The target is N-acetylglutamate synthase, a GNAT family protein from Halogeometricum.

Target sequence: MTEIRRARPDDHGRAVELLDAAMLEVDADRVRDRIGREGVLVAEADGRVVGVCVLADRGAATEIAQIAVHRSRRARGIGRRLVAAAATETNGPLTATFRRQVRPFYESLGFEIAPATEGANVDGGGGGEGNGGDGRDDDPPTDGDRFRGVLR

Starting minibinder sequence: GLSRQEIIARVLDALINESLVKSQPHYPRSFRNKDGKLDASKIIARVRKYYPPEEAQKYIKILQ

In silico complex, binder last:
């Protein structure tokens, strides 16, 4: 039995752990702040948090800033349920930016998908400091092309 | 052939796909060295932290 609910302050450590295990860049203080603003959803199964969805208010839209489901629990619809809950919480369209390999997930949920553009504000606020120069633009060519999805 | 950086990026993409990860526009800074290139040792450390040894080995073999 899986329930989707808002994260509470005592979920913070587990939420950070799930995001970290998903190979994401995790800002623990930002996660704490967003829990306090009711901008984090969790999936709880068997008394344990197994999924997390961090939302960012973008004014006219709500962005899925980060979403992760524990790999032992994937393919059980938990990610779909997290996104569905986020869609009921948003005051406008729900948006996400993602790499090519997760595109089928968002397609299956009915997002309208286009290639991401350089001007898009697609994460919940990256840190200010670069890694010296423009190393980000040196990412190797891979199946990781970037896309933006919108669910209205 | 794939370059070393392309191989590391493909392993990272596979790991990201395991968890229904929402993108960031770039690979995490936590996996990059000072030159901005992907650092396999940092990815290996994260995999060892969260994956059971048998599952981790398939990624680590490629990254080493």
């Amino acid at each position: 039995m899986t329930e989707i609910r808002r994260a509470r302050p005592d979920d913070h450590g587990r939420a950070v752990e799930l995001l970290d295990a998903a190979m994401l860049e995790v800002d623990a203080d930002r996660v704490r702040d967003r829990i306090g603003r009711e901008g984090v959803l969790v999936a709880e199964a068997d008394g344990r948090v197994v999924g997390v969805c961090v939302l960012a208010d973008r004014g006219a839209a709500t962005e899925i800033a980060q979403i992760a489901v524990h790999r032992s629990r994937r393919a059980r619809g938990i990610g779909r349920r997290l996104v569905a809950a986020a869609a009921t919480e948003t005051n406008g369209p729900l948006t996400a930016t993602f790499r090519r390999q997760v595109r089928p997930f968002y397609e299956s949920l009915g997002f309208e998908i286009a290639p991401a553009t350089e001007g898009a504000n697609v994460d919940g606020g990256g840190g200010g400091e670069g890694n010296g120069g423009d190393g980000r633009d040196d990412d190797p060519p891979t199946d990781g092309d970037r896309f933006r999805g919108v669910l209205r | 052939g794939l370059s070393r950086q392309e191989i590391i990026a493909r392993v990272l993409d596979a790991l990201i796909n395991e968890s229904l990860v929402k993108s960031q526009p770039h690979y995490p800074r936590s996996f990059r060295n000072k030159d901005g290139k992907l650092d396999a040792s940092k990815i290996i450390a994260r995999v060892r932290k969260y994956y059971p040894p048998e599952e981790a080995q398939k990624y680590i073999k490629i990254l080493q």

All structures and effects on binding described here came from computed models of the complex, not from measurement.

## V21L

The V21L mutant was predicted to bind about as well as the working design. In the binder's loop after helix 1, Val21 had only grazed target Ile67 and Val102, whereas leucine packed against target Leu24. Binder Tyr27 gained a backbone hydrogen bond to target Asp139, but binder Ser19 and Leu20 lost their hold on target Val69. These changes may have cancelled out, and valine stayed.

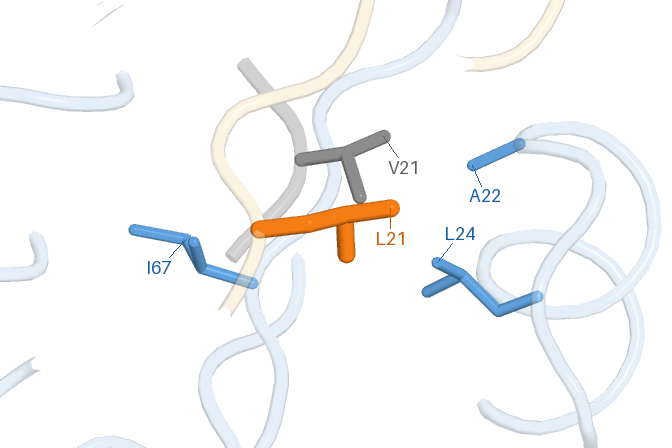
V21L is shown near target Ala22, Leu24 and Ile67, with the old side chain gray, the new one orange and target residues blue. These views use one predicted model apiece and draw its polar contacts as dashes; the description keeps to bonds found in a majority of the models.

## Y50F

Benchmarked against the working design, Y50F ranked lower for predicted binding. In binder helix 2, Tyr50 had packed against target Asp20 and Ala21 and hydrogen-bonded to Asp20, while its backbone bonded to target Arg71. Phenylalanine kept all but the hydrogen bond to Asp20. The missing hydroxyl was the likely cost, which a new bond from binder Gln24 to target Gln66 did not offset.

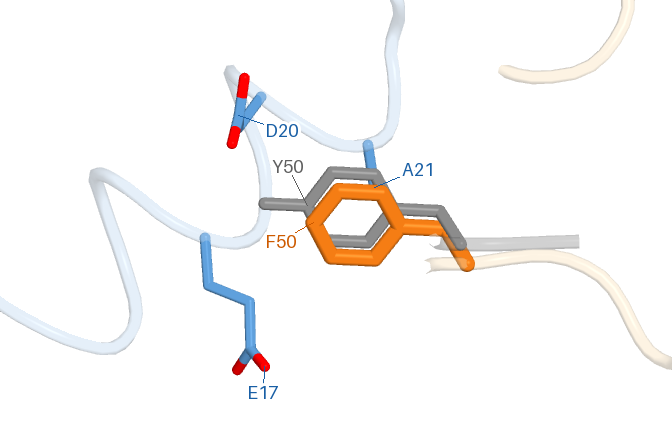
Y50F is shown with target Glu17, Asp20 and Ala21.

## R32K

The binder carrying R32K showed essentially no change in computed affinity. Arg32, in the binder's loop, had formed a salt bridge with target Asp139, while lysine found no lasting partner. The bridge therefore seemed to contribute little, perhaps because its partner lay in a flexible target loop. Arginine was retained.

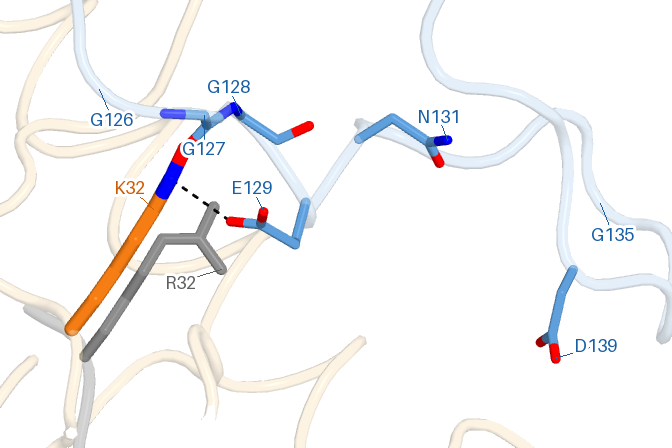
R32K is shown with target Glu129, Asn131 and Asp139.

## Y51F

The affinity of the Y51F mutant was estimated to be lower than that of the working design. Just past binder helix 2, tyrosine and phenylalanine both packed against target Met23 and Arg71. The results pointed to some value in the hydroxyl, but the contacts did not reveal why.

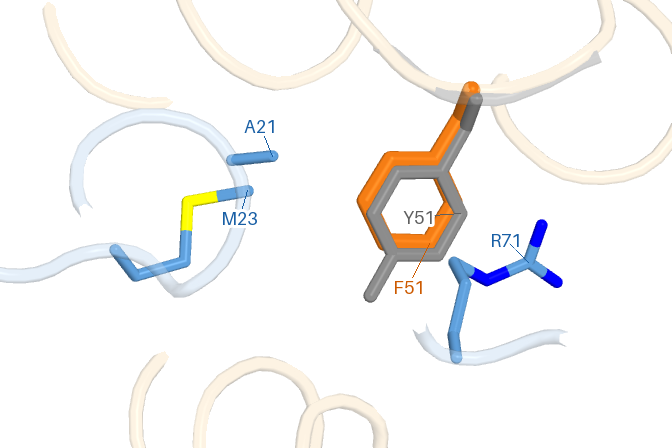
Y51F is shown with target Ala21, Met23 and Arg71.

## P28K

With P28K, the modelled complex appeared less stable than that of the working design. Pro28, in the binder's loop, had rested on target Leu24 and Glu25, and lysine kept only Glu25. Binder Asp13, Leu20 and Tyr27 also lost their packing against target Gln101, Val69 and Arg99, respectively. Proline restricts the backbone, so its removal may have loosened the loop.

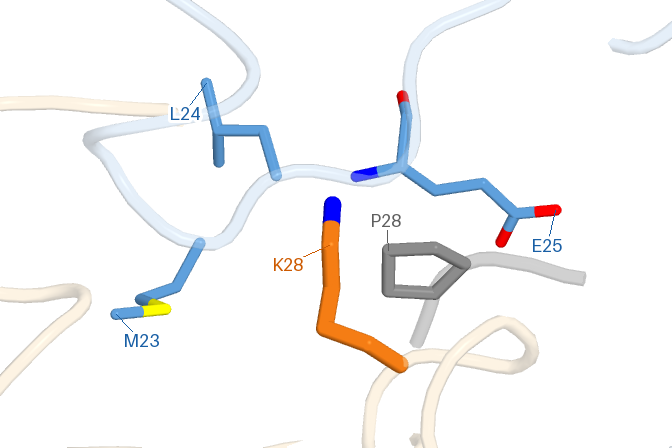
P28K is shown with target Met23, Leu24 and Glu25.

## P28E

The P28E mutant was expected to bind less avidly than the working design. Glutamate gave up proline's packing on target Leu24 and only brushed target Glu25. The backbones of binder Arg29 and Ser30 lost their hydrogen bonds to Glu25, and binder Asp13 left target Gln101. Repulsion between the glutamates may have contributed, but with either charge unfavorable here, losing proline was the simpler explanation.

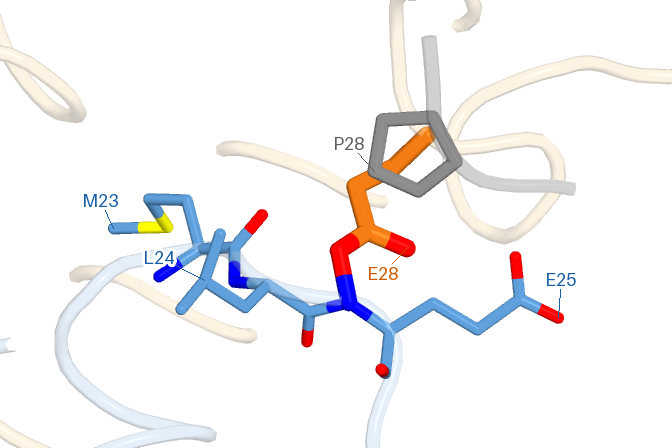
P28E is shown with target Met23, Leu24 and Glu25.

## S23G

S23G ranked level with the working design for predicted binding. Binder Ser23 had made only glancing contact with target Ala65, Thr97 and Phe98, and glycine sat just as lightly by target Thr97, Phe98 and Arg99. Binder Asp13 lost its packing on target Gln101. The serine side chain seemed to add little in this loop, though removing it brought no benefit and it stayed.

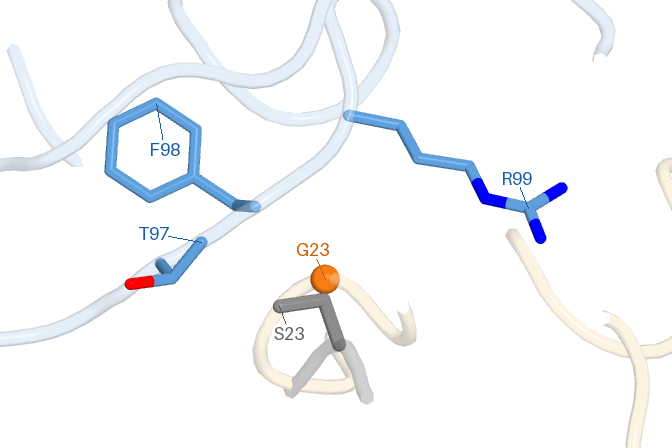
S23G is shown with target Thr97, Phe98 and Arg99.

## P25S

Compared with the working design, the binder carrying P25S showed about the same predicted affinity. Pro25, in the binder's loop, had packed on target Asp123, with a backbone hydrogen bond to target Arg146. Serine lay against target Thr97, Phe98 and Arg146, and its backbone bonded to target Arg99. Binder Tyr27 also picked up target Pro140. The new arrangement seemed an even trade and was not adopted.

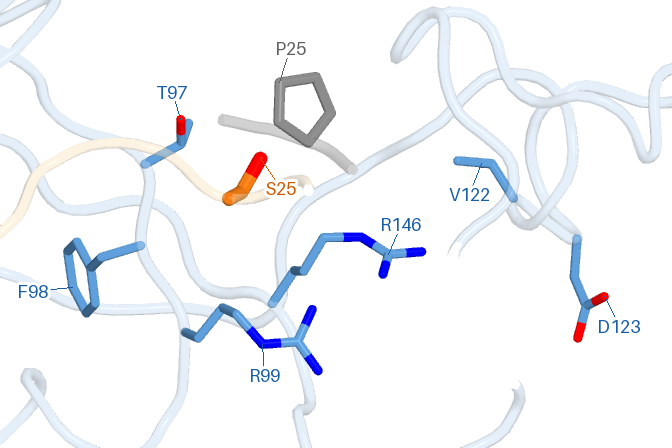
P25S is shown with target Thr97, Phe98, Arg99, Asp123 and Arg146.

## P25W

The estimated affinity of the P25W mutant was close to that of the working design. Tryptophan kept the backbone bond to target Arg146 and packed against it and target Ala116, Thr117 and Glu118, instead of Asp123. Binder Asp13 left target Gln101, and binder Gln24 lost its bond to the backbone of target Glu25. The site apparently had room for small or large side chains without rewarding either, so proline remained.

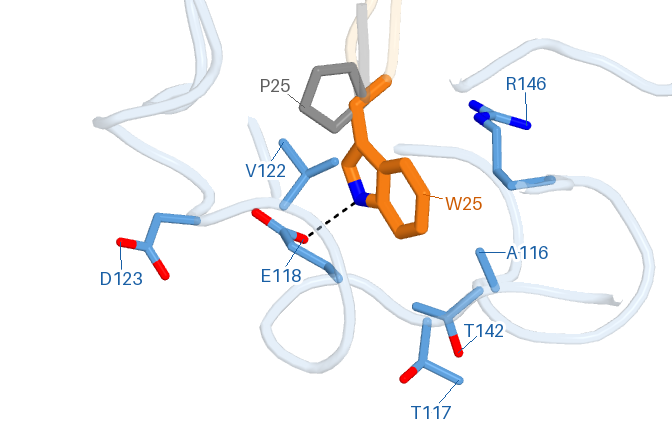
P25W is shown with target Ala116, Thr117, Glu118, Asp123 and Arg146.

## I16V

Carrying I16V, the predicted complex appeared about as stable as that of the working design. In binder helix 1, Ile16 had only skimmed target Ala22 and Met23. Valine did likewise and also grazed target Gln101, while binder Tyr27 gained packing on target Pro140. Neither branched side chain engaged the surface firmly, which probably explained the tie. Isoleucine stayed.

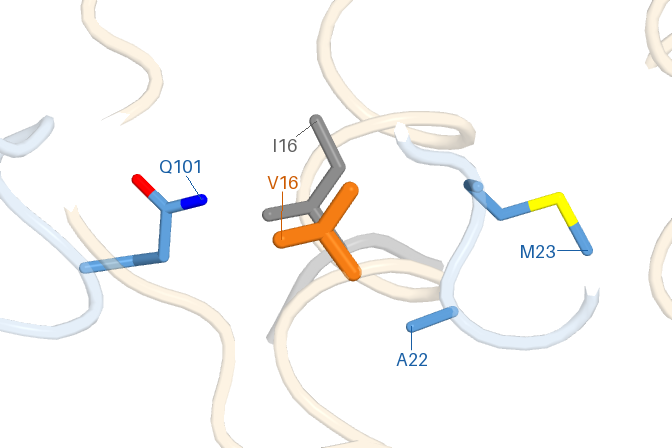
I16V is shown with target Ala22, Met23 and Gln101.

## Y50K

The Y50K mutant was predicted to bind far less avidly than the working design. No reliable placement on the target emerged, so lysine's contacts could not be read. Although a positive charge might seem suited to target Asp20, it apparently could not replace tyrosine's hydrogen bond and its ring packing against target Asp20 and Ala21.

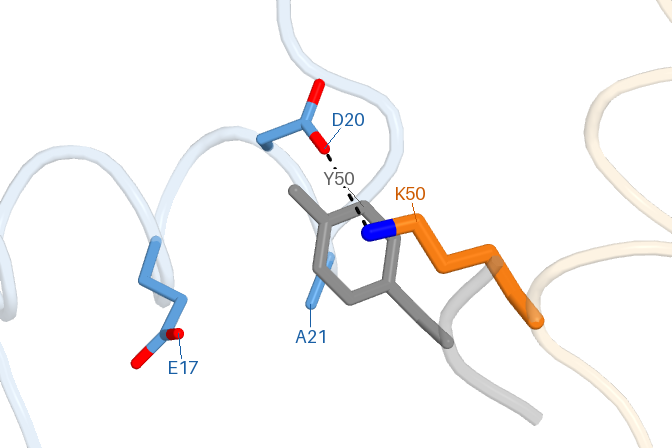
Y50K is shown with target Glu17, Asp20 and Ala21.

## Y50L

Against the working design, Y50L ranked far lower for predicted binding. Again the model could not settle on a bound arrangement, so a hydrophobic side chain alone seemed insufficient. Phenylalanine had cost less than leucine or lysine, suggesting that the aromatic ring anchored binder position 50 and the hydroxyl added to its grip.

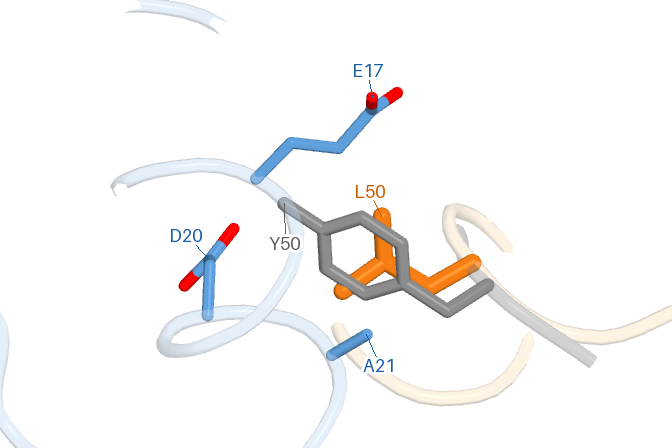
Y50L is shown with target Glu17, Asp20 and Ala21.

## Q5D

The binder carrying Q5D showed little change in computed affinity. Near the start of binder helix 1, neither glutamine nor aspartate held a persistent contact with the target, which likely explained the tolerance. Elsewhere, binder Lys22 gained packing on target Tyr106, and binder Gln24 lost its bond to the backbone of target Glu25. Glutamine was kept.

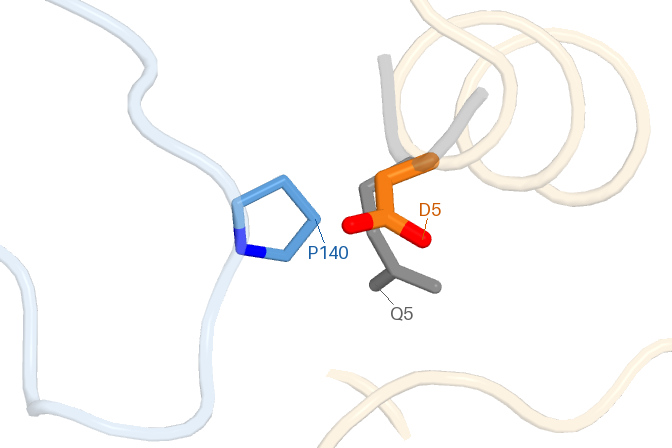
Q5D is shown with target Pro140.

## I16R

The affinity of the I16R mutant was estimated to be higher than that of the working design. Where isoleucine had only skimmed target Ala22 and Met23, arginine packed against Met23. Binder Lys22 also settled against target Phe105 and Tyr106 and made a backbone hydrogen bond to Tyr106, while binder Asp13 left target Gln101. The gain may have come as much from this reseating of the loop as from arginine's own contact. I16R was carried forward into the working design.

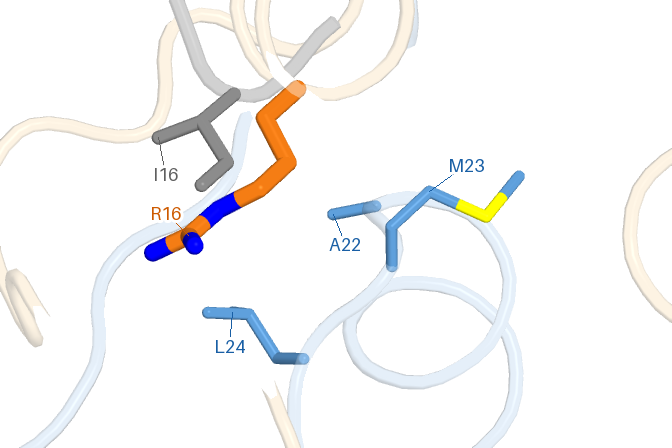
I16R is shown with target Ala22, Met23 and Leu24.

## A9H

With A9H added, the modelled complex appeared about as stable as that of the working design, which now held Arg16. In binder helix 1, Ala9 had packed on target Pro140, and histidine packed on the neighboring Asp139 instead. Shifting the contact along this target loop seemed to matter little, and alanine stayed.

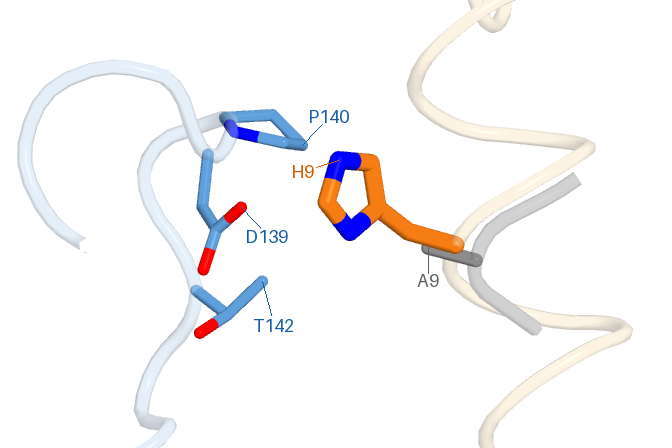
A9H is shown with target Asp139, Pro140 and Thr142.

## Y51E

The Y51E mutant was expected to bind far less avidly than the working design. Binder Tyr51 had packed against target Arg71. Glutamate formed a salt bridge with that arginine, but binder Glu55, in helix 3, lost its own bridge to it. The substitution thus appeared to swap one ion pair for another while sacrificing ring packing, consistent with the milder penalty for phenylalanine.

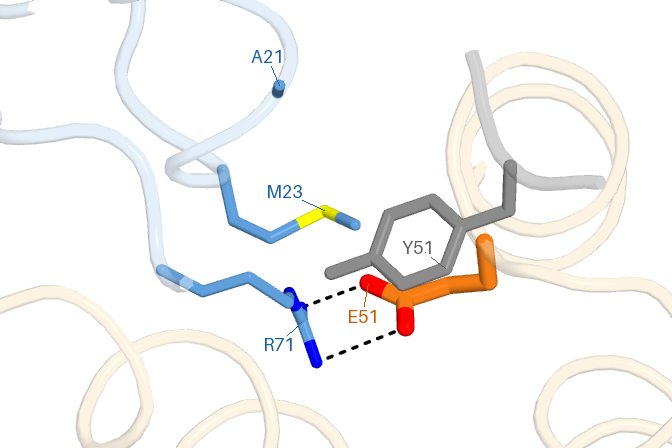
Y51E is shown with target Ala21, Met23 and Arg71.

## R16K

R16K ranked below the working design for predicted binding. At binder position 16, lysine packed on target Met23 just as arginine had, so the contacts did not explain the drop. Positive charge and a long side chain were apparently not enough. Arginine's flat guanidinium group, with its greater capacity for hydrogen bonding, may have made the difference, and arginine was retained.

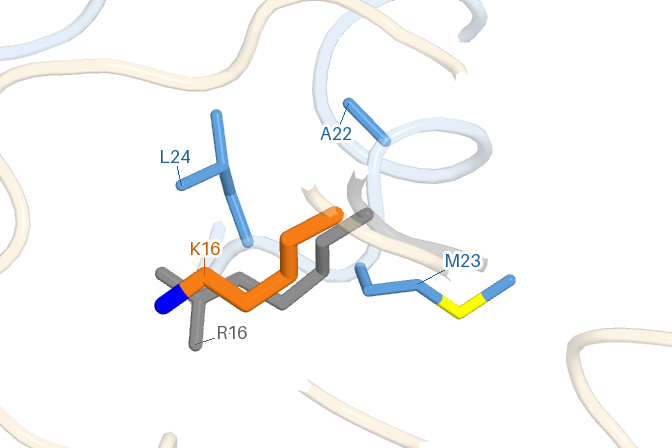
R16K is shown with target Ala22, Met23 and Leu24.

## L20G

Relative to the working design, the binder carrying L20G showed a gain in predicted affinity. Leu20, just after binder helix 1, had packed against target Val69 and Arg74. Glycine made only faint contact with these and target Ile67, and binder Val21 lost its packing on target Ala22. Lost packing could not itself account for the gain, but glycine's backbone freedom may have let the following loop fit better. L20G joined I16R in the working design.

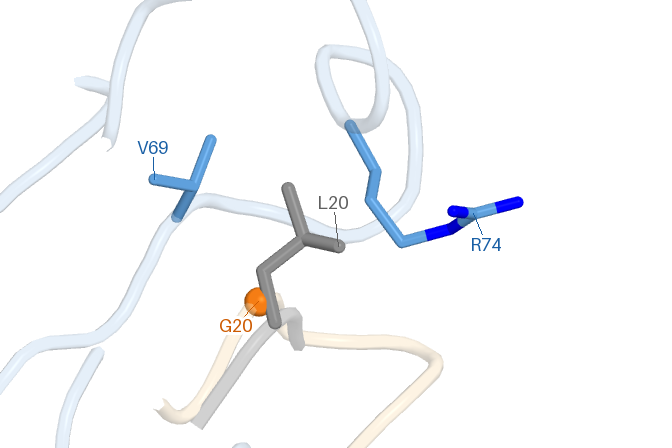
L20G is shown with target Val69 and Arg74.

## P28I

The estimated affinity of the P28I mutant was lower than that of the working design. Isoleucine preserved proline's packing on target Leu24 and Glu25, and binder Ser23 gained a hydrogen bond to the backbone of target Ile64. However, binder Gln24 lost its packing on target Leu24, and binder Pro25 lost both its packing on target Phe98 and its backbone bond to target Arg99. As with lysine and glutamate, the disturbance spread along the loop, suggesting that proline held its shape. Pro28 stayed.

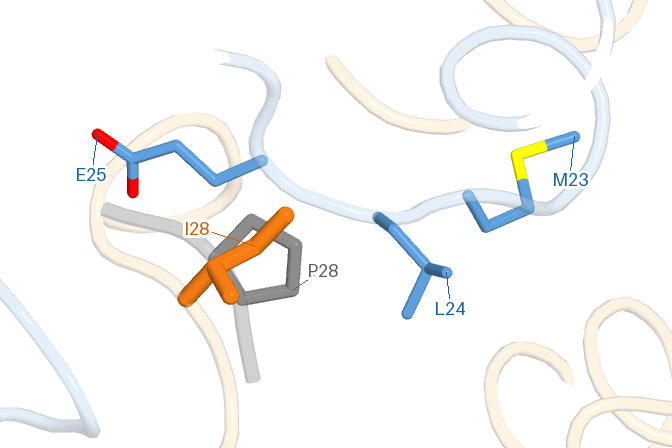
P28I is shown with target Met23, Leu24 and Glu25.

## The final design

The best design combined I16R and L20G. It ranked far above the starting binder for predicted binding, and its interface was modelled with confidence.

Final sequence: GLSRQEIIARVLDALRNESGVKSQPHYPRSFRNKDGKLDASKIIARVRKYYPPEEAQKYIKILQ

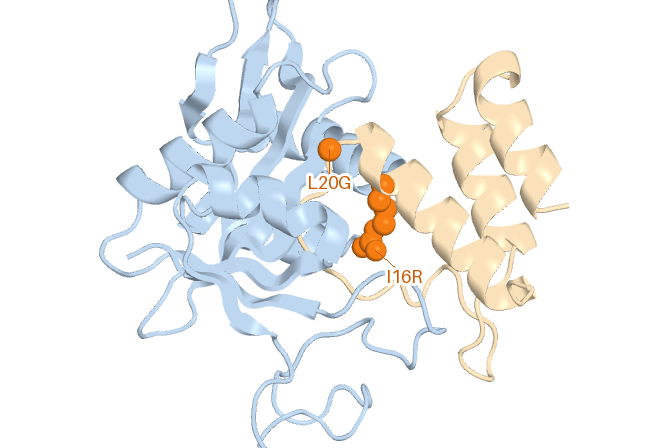
The whole final complex is shown with the target pale blue, the binder pale orange and the side chains that differ from the start as orange spheres.

## What the predictions favored

The clearest preferences lay around target Asp20, Ala21 and Arg71. The predictions favored tyrosine at binder positions 50 and 51, with both ring and hydroxyl. Phenylalanine was penalized at each, and the nonaromatic replacements far more so. Salt bridges from binder Arg46 and Lys49 to target Asp20, and from binder Glu55 to target Arg71, accompanied this patch, though those binder residues were never varied.

At target Met23, the models preferred arginine in binder position 16 to isoleucine or lysine. In the final complex it hydrogen-bonded to the Met23 backbone, despite lying near the like charge of target Arg99. Binder Leu12, Leu15 and Phe31, also untested, supplied hydrophobic packing on Met23.

The binder's loop appeared to need freedom at position 20, where glycine was favored, and rigidity at position 28, where proline sat on target Leu24 and Glu25. Between them, binder Lys22 lay against target Phe105 and Tyr106, and binder Gln24 and Pro25 made backbone hydrogen bonds to target Thr97 and Arg99.

Binder positions 5, 9, 21, 23, 25 and 32 tolerated the substitutions tried without a predicted gain. The predictions argued against replacing Pro28, removing either aromatic ring at 50 and 51, or trading ring packing for a charge simply because an opposite charge lay nearby.